# Shaping a nanobody against CheW

The target is the chemotaxis protein CheW from Pseudomonadota.

Target sequence: MARKFNLRQFQTDLSRRMQEAALMPAQASRLGFQAAGANWLVSLEEIDEVMPLPEIVAAPGTARWFRGMTNIRGNLYAVTDLSDFLEGNPTQESVDSRLLLVHRKHGINAALIIQRSLGLRQIGQFEKLDGQARWACSGDSYRESGGTQWVEIDLVRLLADPAFLSVEAQ

Starting nanobody, numbered sequentially along its chain: QVQLVESGGGLVRPGGSLRLSCAASGSISGANLLGWYRQAPGKQRELVARIIKDGSTLYADSVKGRFTISRDNAKNAVYLQMNSLKPEDTAVYYCNAFFLTPIRTAYWGQGTQVTVSS

Structure prediction before any mutation:
């Protein structure tokens, strides 16, 4: 934020209370999700939405992790199985599996299959860990009270990775 | 089919400037992303700068404020202005064009060497 401070159009006194809550660092709010055997965090400003898996039309001659294309409200999205891309292990799809739509500001209409959403997290109280980046798209790592570990996904790094951009089958 | 050819690399002293050009043989007006990447010896290729159809730009933190990407659709070209060059900017620089449709396709140039040395 620039934003940070993100001021939204709200009504009167309720709007002021919500603006004060939004001044809690918006950078501390994340969506949690499971993929590639790990717990991930992504900044809400980096995604458009999380939705149930839609029908995906496969594209011949592409890598297995590139699951194909889907049309979402008139916009064509390229779908990647994130676990398969990162680890070579296809997501075992379930009723909990989701499609994470990367925010349109990135310009490539990318969508990621994730194993499940883990809901919103406020990471302000998480302990930041000194990093060992396991994946090129890894950002900072954290430990939640209770011991759960999380890694941030850096969608800019993911979307800029030449391996991600090249979908031809080997 | 699109072919990309970079030019403008060379040897320059620290603090100097270079302007890279990327000429395309096919139309790039429909490209979803146009960008510059670089690869230093022994390292992975990394994004330096990119520009999308609406003109919005993105820069790697290490070059922000020093490098400027631009495009000229009439000349079918993309440029990278590099100022305040540092030895750590030494790398082969690659032009990239990315199309989402009909199938995700990335085109790469062969690269141009930039060397920053006293």
């Amino acid at each position: 934020m620039a934003r940070k401070f993100n001021l939204r159009q709200f009504q009167t006194d309720l709007s002021r209370r919500m603006q004060e809550a939004a001044l809690m660092p918006a950078q501390a709010s994340r969506l949690g999700f499971q993929a590639a055997g790990a717990n991930w965090l992504v900044s809400l400003e980096e995604i458009d939405e999380v939705m149930p898996l839609p029908e995906i039309v496969a594209a011949p001659g592409t890598a297995r992790w590139f699951r194909g294309m889907t049309n979402i409200r008139g916009n064509l999205y390229a779908v990647t199985d994130l676990s398969d891309f990162l680890e070579g292990n296809p997501t075992q799809e379930s009723v909990d599996s989701r499609l994470l739509l990367v925010h349109r500001k990135h310009g490539i209409n990318a969508a990621l299959i994730i194993q499940r959403s883990l809901g919103l997290r406020q990471i302000g109280q998480f302990e930041k860990l000194d990093g060992q980046a396991r994946w090129a798209c890894s950002g900072d790592s954290y430990r939640e009270s209770g011991g759960t570990q999380w890694v941030e996904i850096d969608l800019v790094r993911l979307l800029a990775d030449p391996a991600f951009l090249s979908v031809e089958a080997q | 089919q699109v072919q990309l050819v970079e030019s403008g690399g060379g040897l320059v002293r620290p603090g100097g400037s270079l302007r890279l050009s990327c000429a395309a043989s096919g139309s790039i007006s429909g490209a979803n992303l146009l960008g510059w990447y670089r690869q230093a010896p022994g390292k992975q290729r990394e994004l330096v700068a990119r520009i999308i159809k609406d003109g919005s730009t993105l820069y790697a933190d290490s070059v922000k404020g020093r490098f400027t990407i631009s495009r000229d659709n009439a000349k079918n070209a993309v440029y990278l202005q590099m100022n305040s060059l540092k030895p750590e900017d030494t790398a082969v620089y690659y032009c990239n064009a990315f199309f989402l449709t009909p199938i995700r396709t990335a085109y790469w140039g062969q690269g141009t060497q930039v060397t920053v040395s006293s």

Every structure here is computed, and every verdict on binding is a prediction drawn from a modelled interface rather than a measurement.

## The CDR2 and CDR3 loops

Q: The starting nanobody is our working design. What happens with asparagine in place of its Arg50 and serine in place of Leu58?

A: The variant is expected to be a weaker binder. Arg50 grazes CheW's His106 and Leu159, while Leu58 rests against CheW's Val156. With both side chains shortened, the nanobody cannot be placed reliably, so its new contacts are unknown. Neither swap is kept.

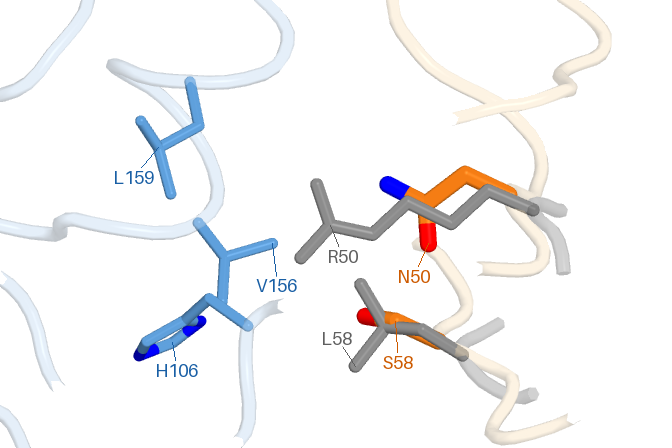
Asparagine in place of Arg50 and serine in place of Leu58, with old side chains gray, new ones orange, and CheW's His106, Val156 and Leu159 blue. Only one of the repeated predictions is pictured each time, with dashes for its possible hydrogen bonds; the text counts only contacts that most of the models share.

Q: What about aspartate in place of Phe98 and threonine in place of Arg104, both in CDR3?

A: This pair is predicted to be harmful and is dropped. Phe98 lies against CheW's Ile108 and Leu165. Arg104 meets CheW's Phe66, Phe164, Leu165 and Val167, and hydrogen-bonds to the Phe164 backbone. The new arrangement is uncertain, but burying a carboxylate among hydrophobic residues may be costly.

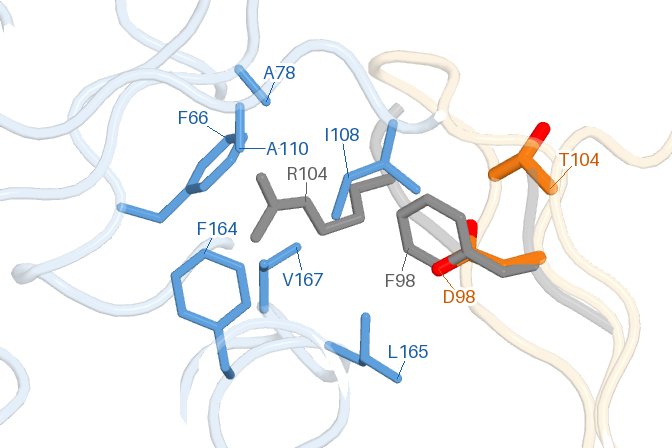
Aspartate in place of Phe98 and threonine in place of Arg104, overlaid on the working design's pose near CheW's Phe66, Ile108 and Leu165.

Q: Does asparagine in place of Thr101 matter?

A: It is predicted to be harmful, so threonine stays. This CDR3 residue only brushes CheW's Leu76, and the variant has no dependable pose. So faint a contact does not explain the loss.

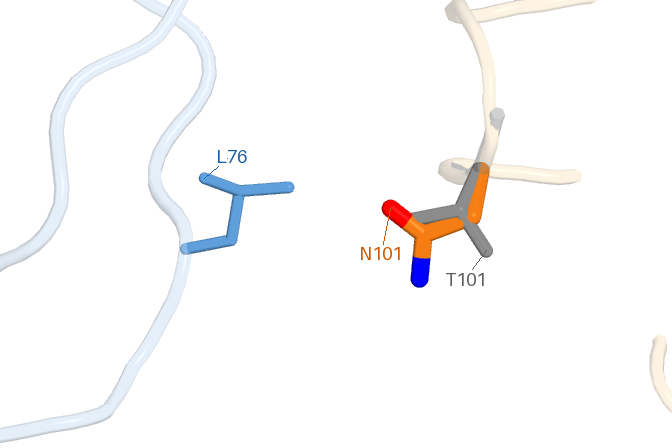
Asparagine in place of Thr101, beside CheW's Leu76.

## CDR1 and its neighbouring loops

Q: How does the nanobody fare with phenylalanine in place of Leu33 and arginine in place of Phe98?

A: A weaker binder is expected, and both swaps are discarded. Leu33, in CDR1, shares CheW's Ile108 with Phe98. The new contacts are unresolved, though a bulkier ring might crowd this nonpolar spot, and a charge might suit it poorly.

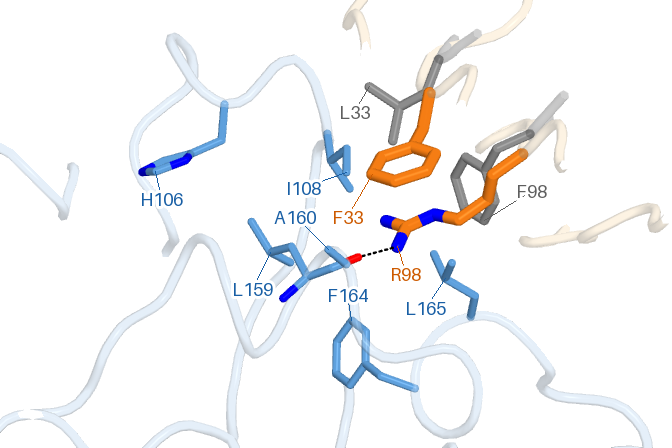
Phenylalanine in place of Leu33 and arginine in place of Phe98, around CheW's Ile108 and Leu165.

Q: Suppose threonine in place of Asn32 accompanies aspartate in place of Phe98?

A: The combination is predicted to be harmful and is set aside. Asn32, in CDR1, skims CheW's Gly107, and no trustworthy pose emerges for the variant. Removing Phe98's ring from CheW's Ile108 and Leu165 is a plausible cause, although that swap is never tested alone.

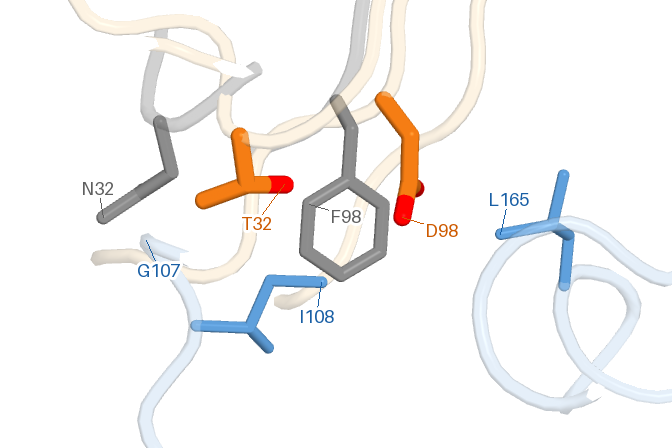
Threonine in place of Asn32 and aspartate in place of Phe98, with CheW's Gly107, Ile108 and Leu165.

Q: What follows from histidine in place of Asn32 and phenylalanine in place of Leu58?

A: This variant is expected to bind more weakly, leaving the working design unchanged. The original residues sit by CheW's Gly107 and Val156, respectively. Rings may fit less easily there, but the model cannot say where they settle.

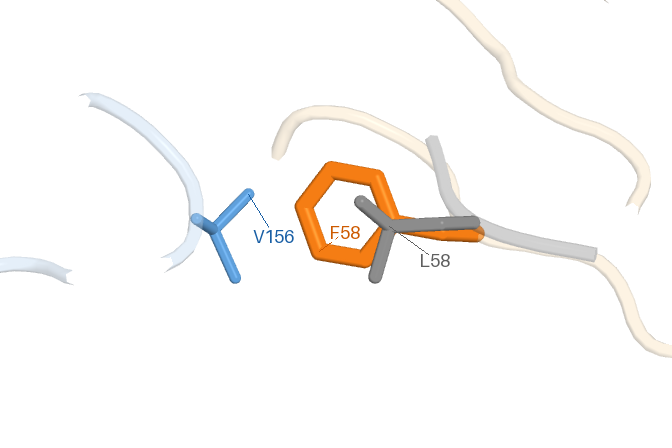
Phenylalanine in place of Leu58, next to CheW's Val156.

## Around CheW's Leu159 and Leu165

Q: What does tryptophan in place of the nanobody's Ala106 do?

A: The swap is predicted to be harmful, and alanine remains. Its methyl group, in CDR3, just reaches CheW's Leu165. The variant's placement is unclear, but there may be too little room for an indole ring.

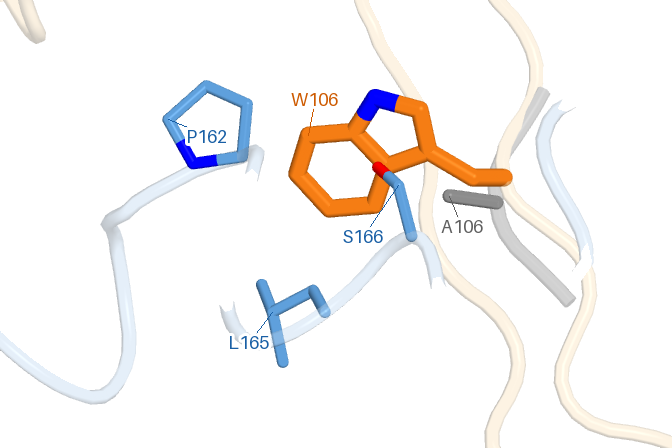
Tryptophan in place of Ala106, near CheW's Pro162, Leu165 and Ser166.

Q: And isoleucine in place of Leu33, with glycine in place of Arg104?

A: Weaker binding is predicted, so neither goes forward. Isoleucine moves the branch point of a side chain touching CheW's Ile108, while glycine removes the one reaching CheW's Phe66 and Val167. Without a credible new pose, the contacts cannot tell us which swap matters.

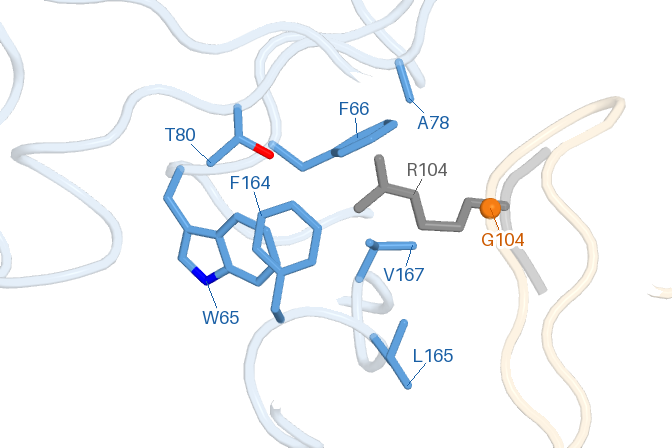
Glycine in place of Arg104, facing CheW's Phe66, Phe164, Leu165 and Val167.

Q: What if glycine stands in place of both Phe98 and Arg104?

A: The result is expected to be a weaker binder and is not retained. Side chains that cover CheW's Phe66, Ile108 and Leu165 disappear, and the binding geometry becomes doubtful. Lost packing or a floppier CDR3 could be responsible.

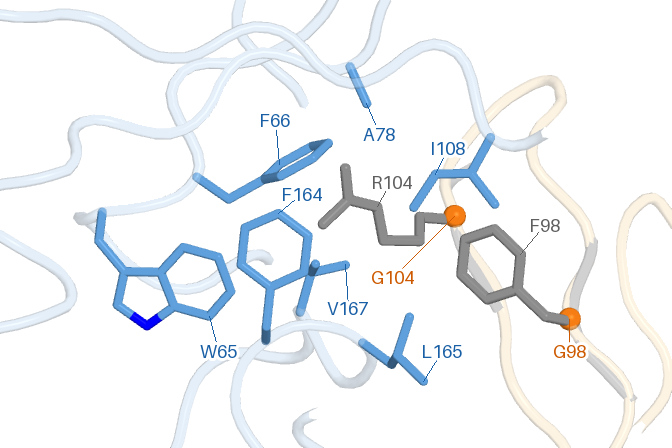
Glycine in place of Phe98 and Arg104, superimposed on the working design's pose by CheW's Phe66, Ile108 and Leu165.

Q: How does tyrosine in place of Arg50 compare?

A: It is predicted to be harmful, so arginine is kept. Arg50's glancing contacts with CheW's His106 and Leu159 offer little explanation, and the tyrosine cannot be located with confidence. Arginine's charge or flexibility may count.

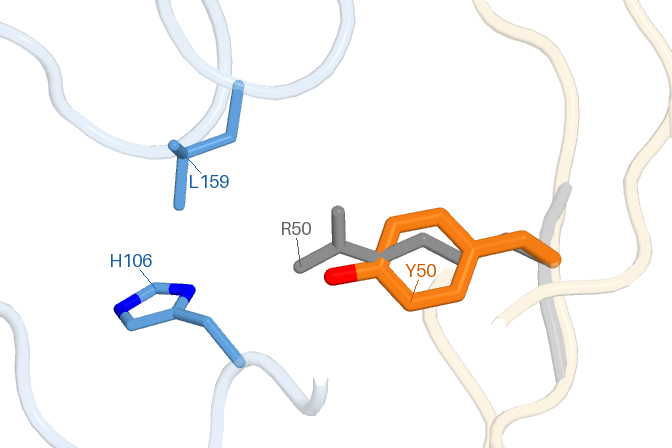
Tyrosine in place of Arg50, overlaid on the working design's pose beside CheW's His106 and Leu159.

## CDR3 along CheW's Phe66 and Asn109

Q: What comes of tyrosine in place of Leu100 and glutamate in place of Arg104?

A: The prediction is a weaker binder, and the pair is dropped. Leu100 leans on CheW's Asn109, while Arg104 lies along the hydrophobic patch around CheW's Phe66. The new contacts are undetermined, so either extra bulk or negative charge could be at fault.

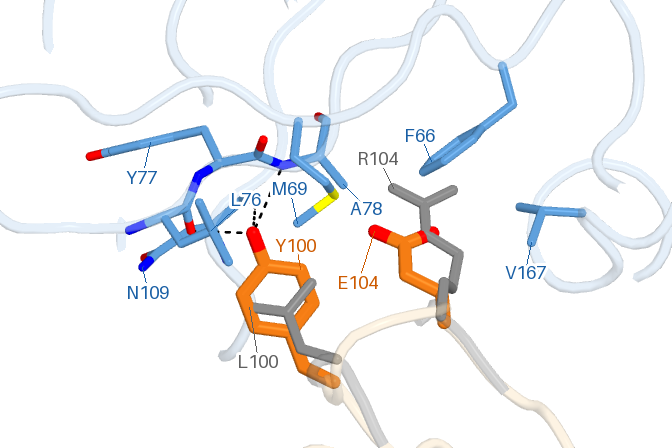
Tyrosine in place of Leu100 and glutamate in place of Arg104, with CheW's Phe66, Asn109 and Val167.

Q: What about threonine in place of Ile103 and tryptophan in place of Arg104?

A: This variant is expected to be a stronger binder and becomes the working design. Thr103 gives up isoleucine's contact with CheW's Thr62 and finds no lasting partner. Trp104 keeps arginine's contacts, including the hydrogen bond to CheW's Phe164 backbone, and adds CheW's Ala78 and Ile108. The nanobody's Asn32 now meets that Ile108 too. A broad ring plausibly suits this hydrophobic patch, though the swaps share the credit.

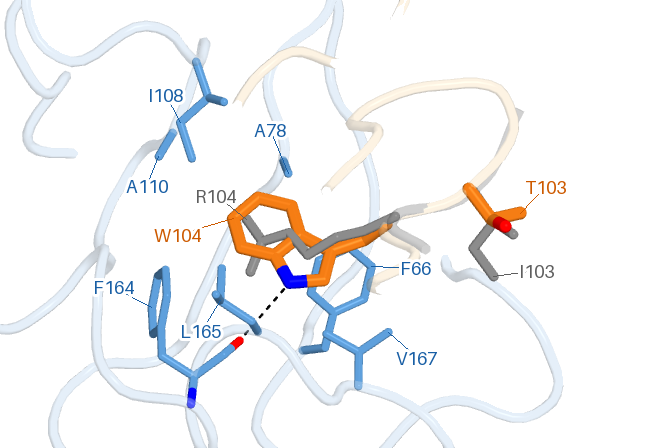
Threonine in place of Ile103 and tryptophan in place of Arg104, near CheW's Phe66, Ala78, Ile108 and Phe164.

Q: How does this design respond to isoleucine in place of Leu33 and valine in place of Ala106?

A: The swaps are predicted to be very harmful and are rejected. In the working design, Leu33 fits against CheW's Gly107 and Ile108, and Ala106 against CheW's Leu165. Both replacements branch close to the backbone, which might disturb a snug fit, but no reliable pose confirms this.

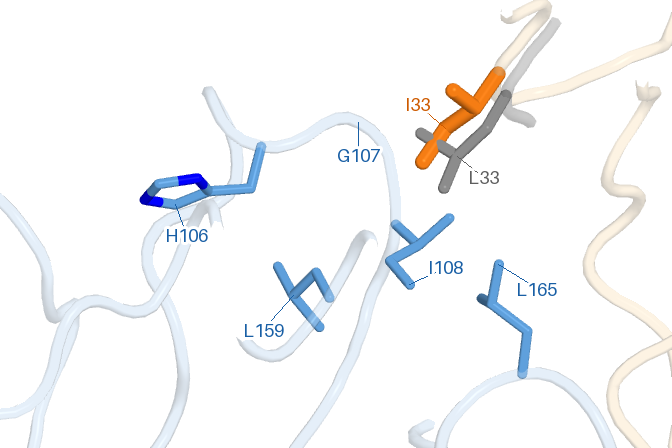
Isoleucine in place of Leu33, by CheW's Gly107, Ile108 and Leu165.

Q: What happens with proline in place of Asn96 and valine in place of Leu100?

A: A much weaker binder is expected, so both are left behind. Asn96, at the base of CDR3, hardly reaches CheW's Leu165, while Leu100 now contacts CheW's Ala78 and Asn109. The variant's pose is unsettled. Proline could distort the loop, or valine could be too short.

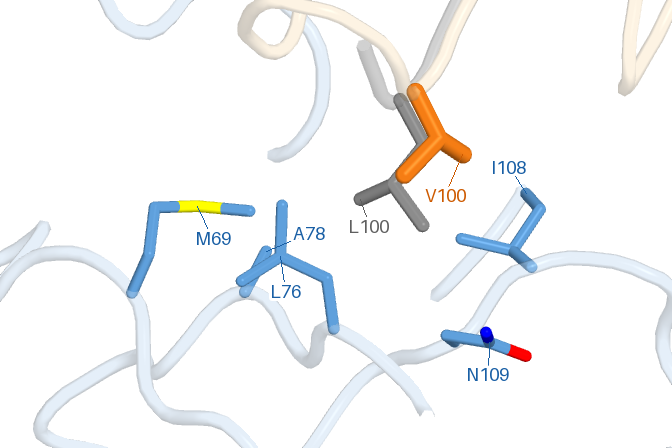
Valine in place of Leu100, near CheW's Ala78 and Asn109.

Q: And glutamine in place of Leu100?

A: This swap is predicted to be very helpful and joins the working design. Where leucine rests on CheW's Ala78 and Asn109, glutamine lies against CheW's Ile108 and hydrogen-bonds to the Asn109 backbone. The gain belongs to this swap alone, probably because its amide satisfies a backbone group as leucine cannot.

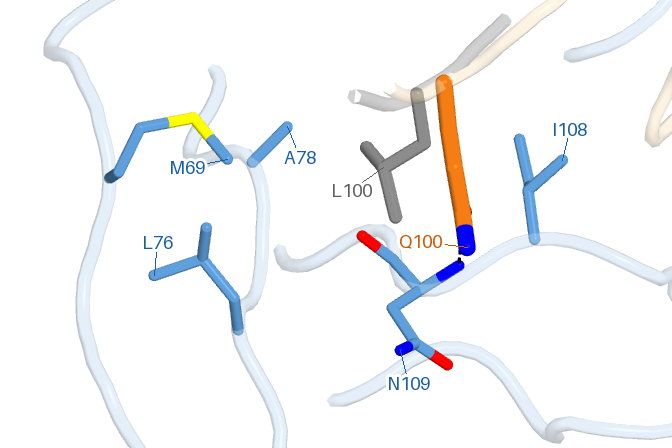
Glutamine in place of Leu100, with CheW's Ala78, Ile108 and Asn109.

Q: What results from asparagine in place of Leu58 and glycine in place of Trp104?

A: The variant is expected to be a stronger binder, and both swaps are kept. Asn58 preserves the contact with CheW's Val156. Gly104 loses tryptophan's packing and hydrogen bond, merely grazing CheW's Val167.

Elsewhere, the nanobody's Asn32 gains a hydrogen bond to CheW's Gly107 backbone, and its Pro102 settles against CheW's Leu76. Its Arg50 trades a hydrogen bond to CheW's Leu159 backbone for contact with Val156. A more flexible CDR3 may let the nanobody reseat itself, but neither swap is isolated. Gly104 also appears in earlier losing variants, so its value may depend on the surrounding sequence.

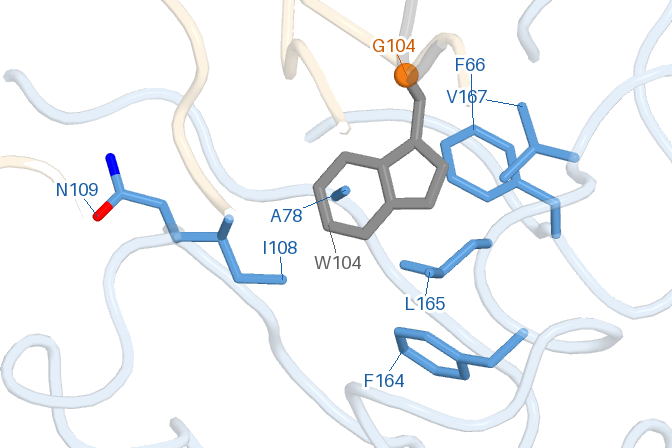
Glycine in place of Trp104, facing CheW's Phe66, Ile108, Phe164 and Val167.

## The whole interface

The best design carries Asn58, Gln100, Thr103 and Gly104. It is expected to be a much stronger binder than the starting nanobody, and its interface is modelled with confidence.

Final sequence: QVQLVESGGGLVRPGGSLRLSCAASGSISGANLLGWYRQAPGKQRELVARIIKDGSTNYADSVKGRFTISRDNAKNAVYLQMNSLKPEDTAVYYCNAFFQTPTGTAYWGQGTQVTVSS

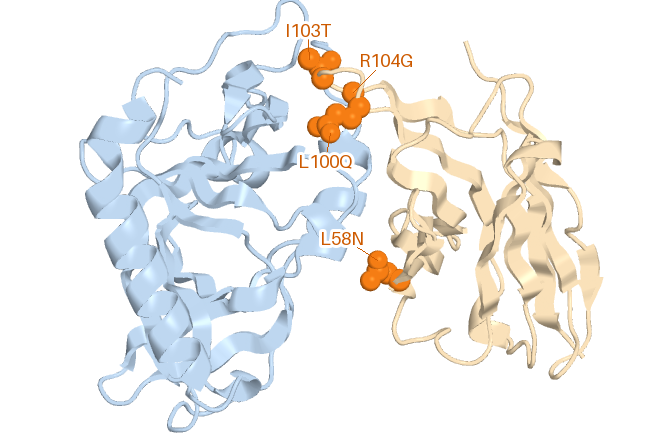
The whole final complex, with CheW pale blue, the nanobody pale orange, and side chains that differ from the start as orange spheres.

The predictions favor a hydrophobic centre, with the nanobody's Leu33, Phe98 and small Ala106 covering CheW's Ile108 and Leu165. Alongside it, framework residues Tyr37, Leu47 and Trp108 cover CheW's Ala160 and Pro162, with Tyr37 hydrogen-bonding to the Ala160 backbone.

Around that centre, they favor polar side chains that reach CheW's backbone: above all Gln100 to the target's Asn109, and also Asn32 to its Gly107. The nanobody's Arg50 and Asn58 meet CheW's Val156, while Pro102 and Thr103 meet CheW's Leu76 and Phe66. In this setting, nanobody position 104 needs no large side chain.

The predictions argue directly against tryptophan at nanobody position 106, tyrosine at 50 and asparagine at 101. More tentatively, since the evidence comes from paired swaps, they discourage charge or glycine at 98, reshaping Leu33, and combining Pro96 with Val100.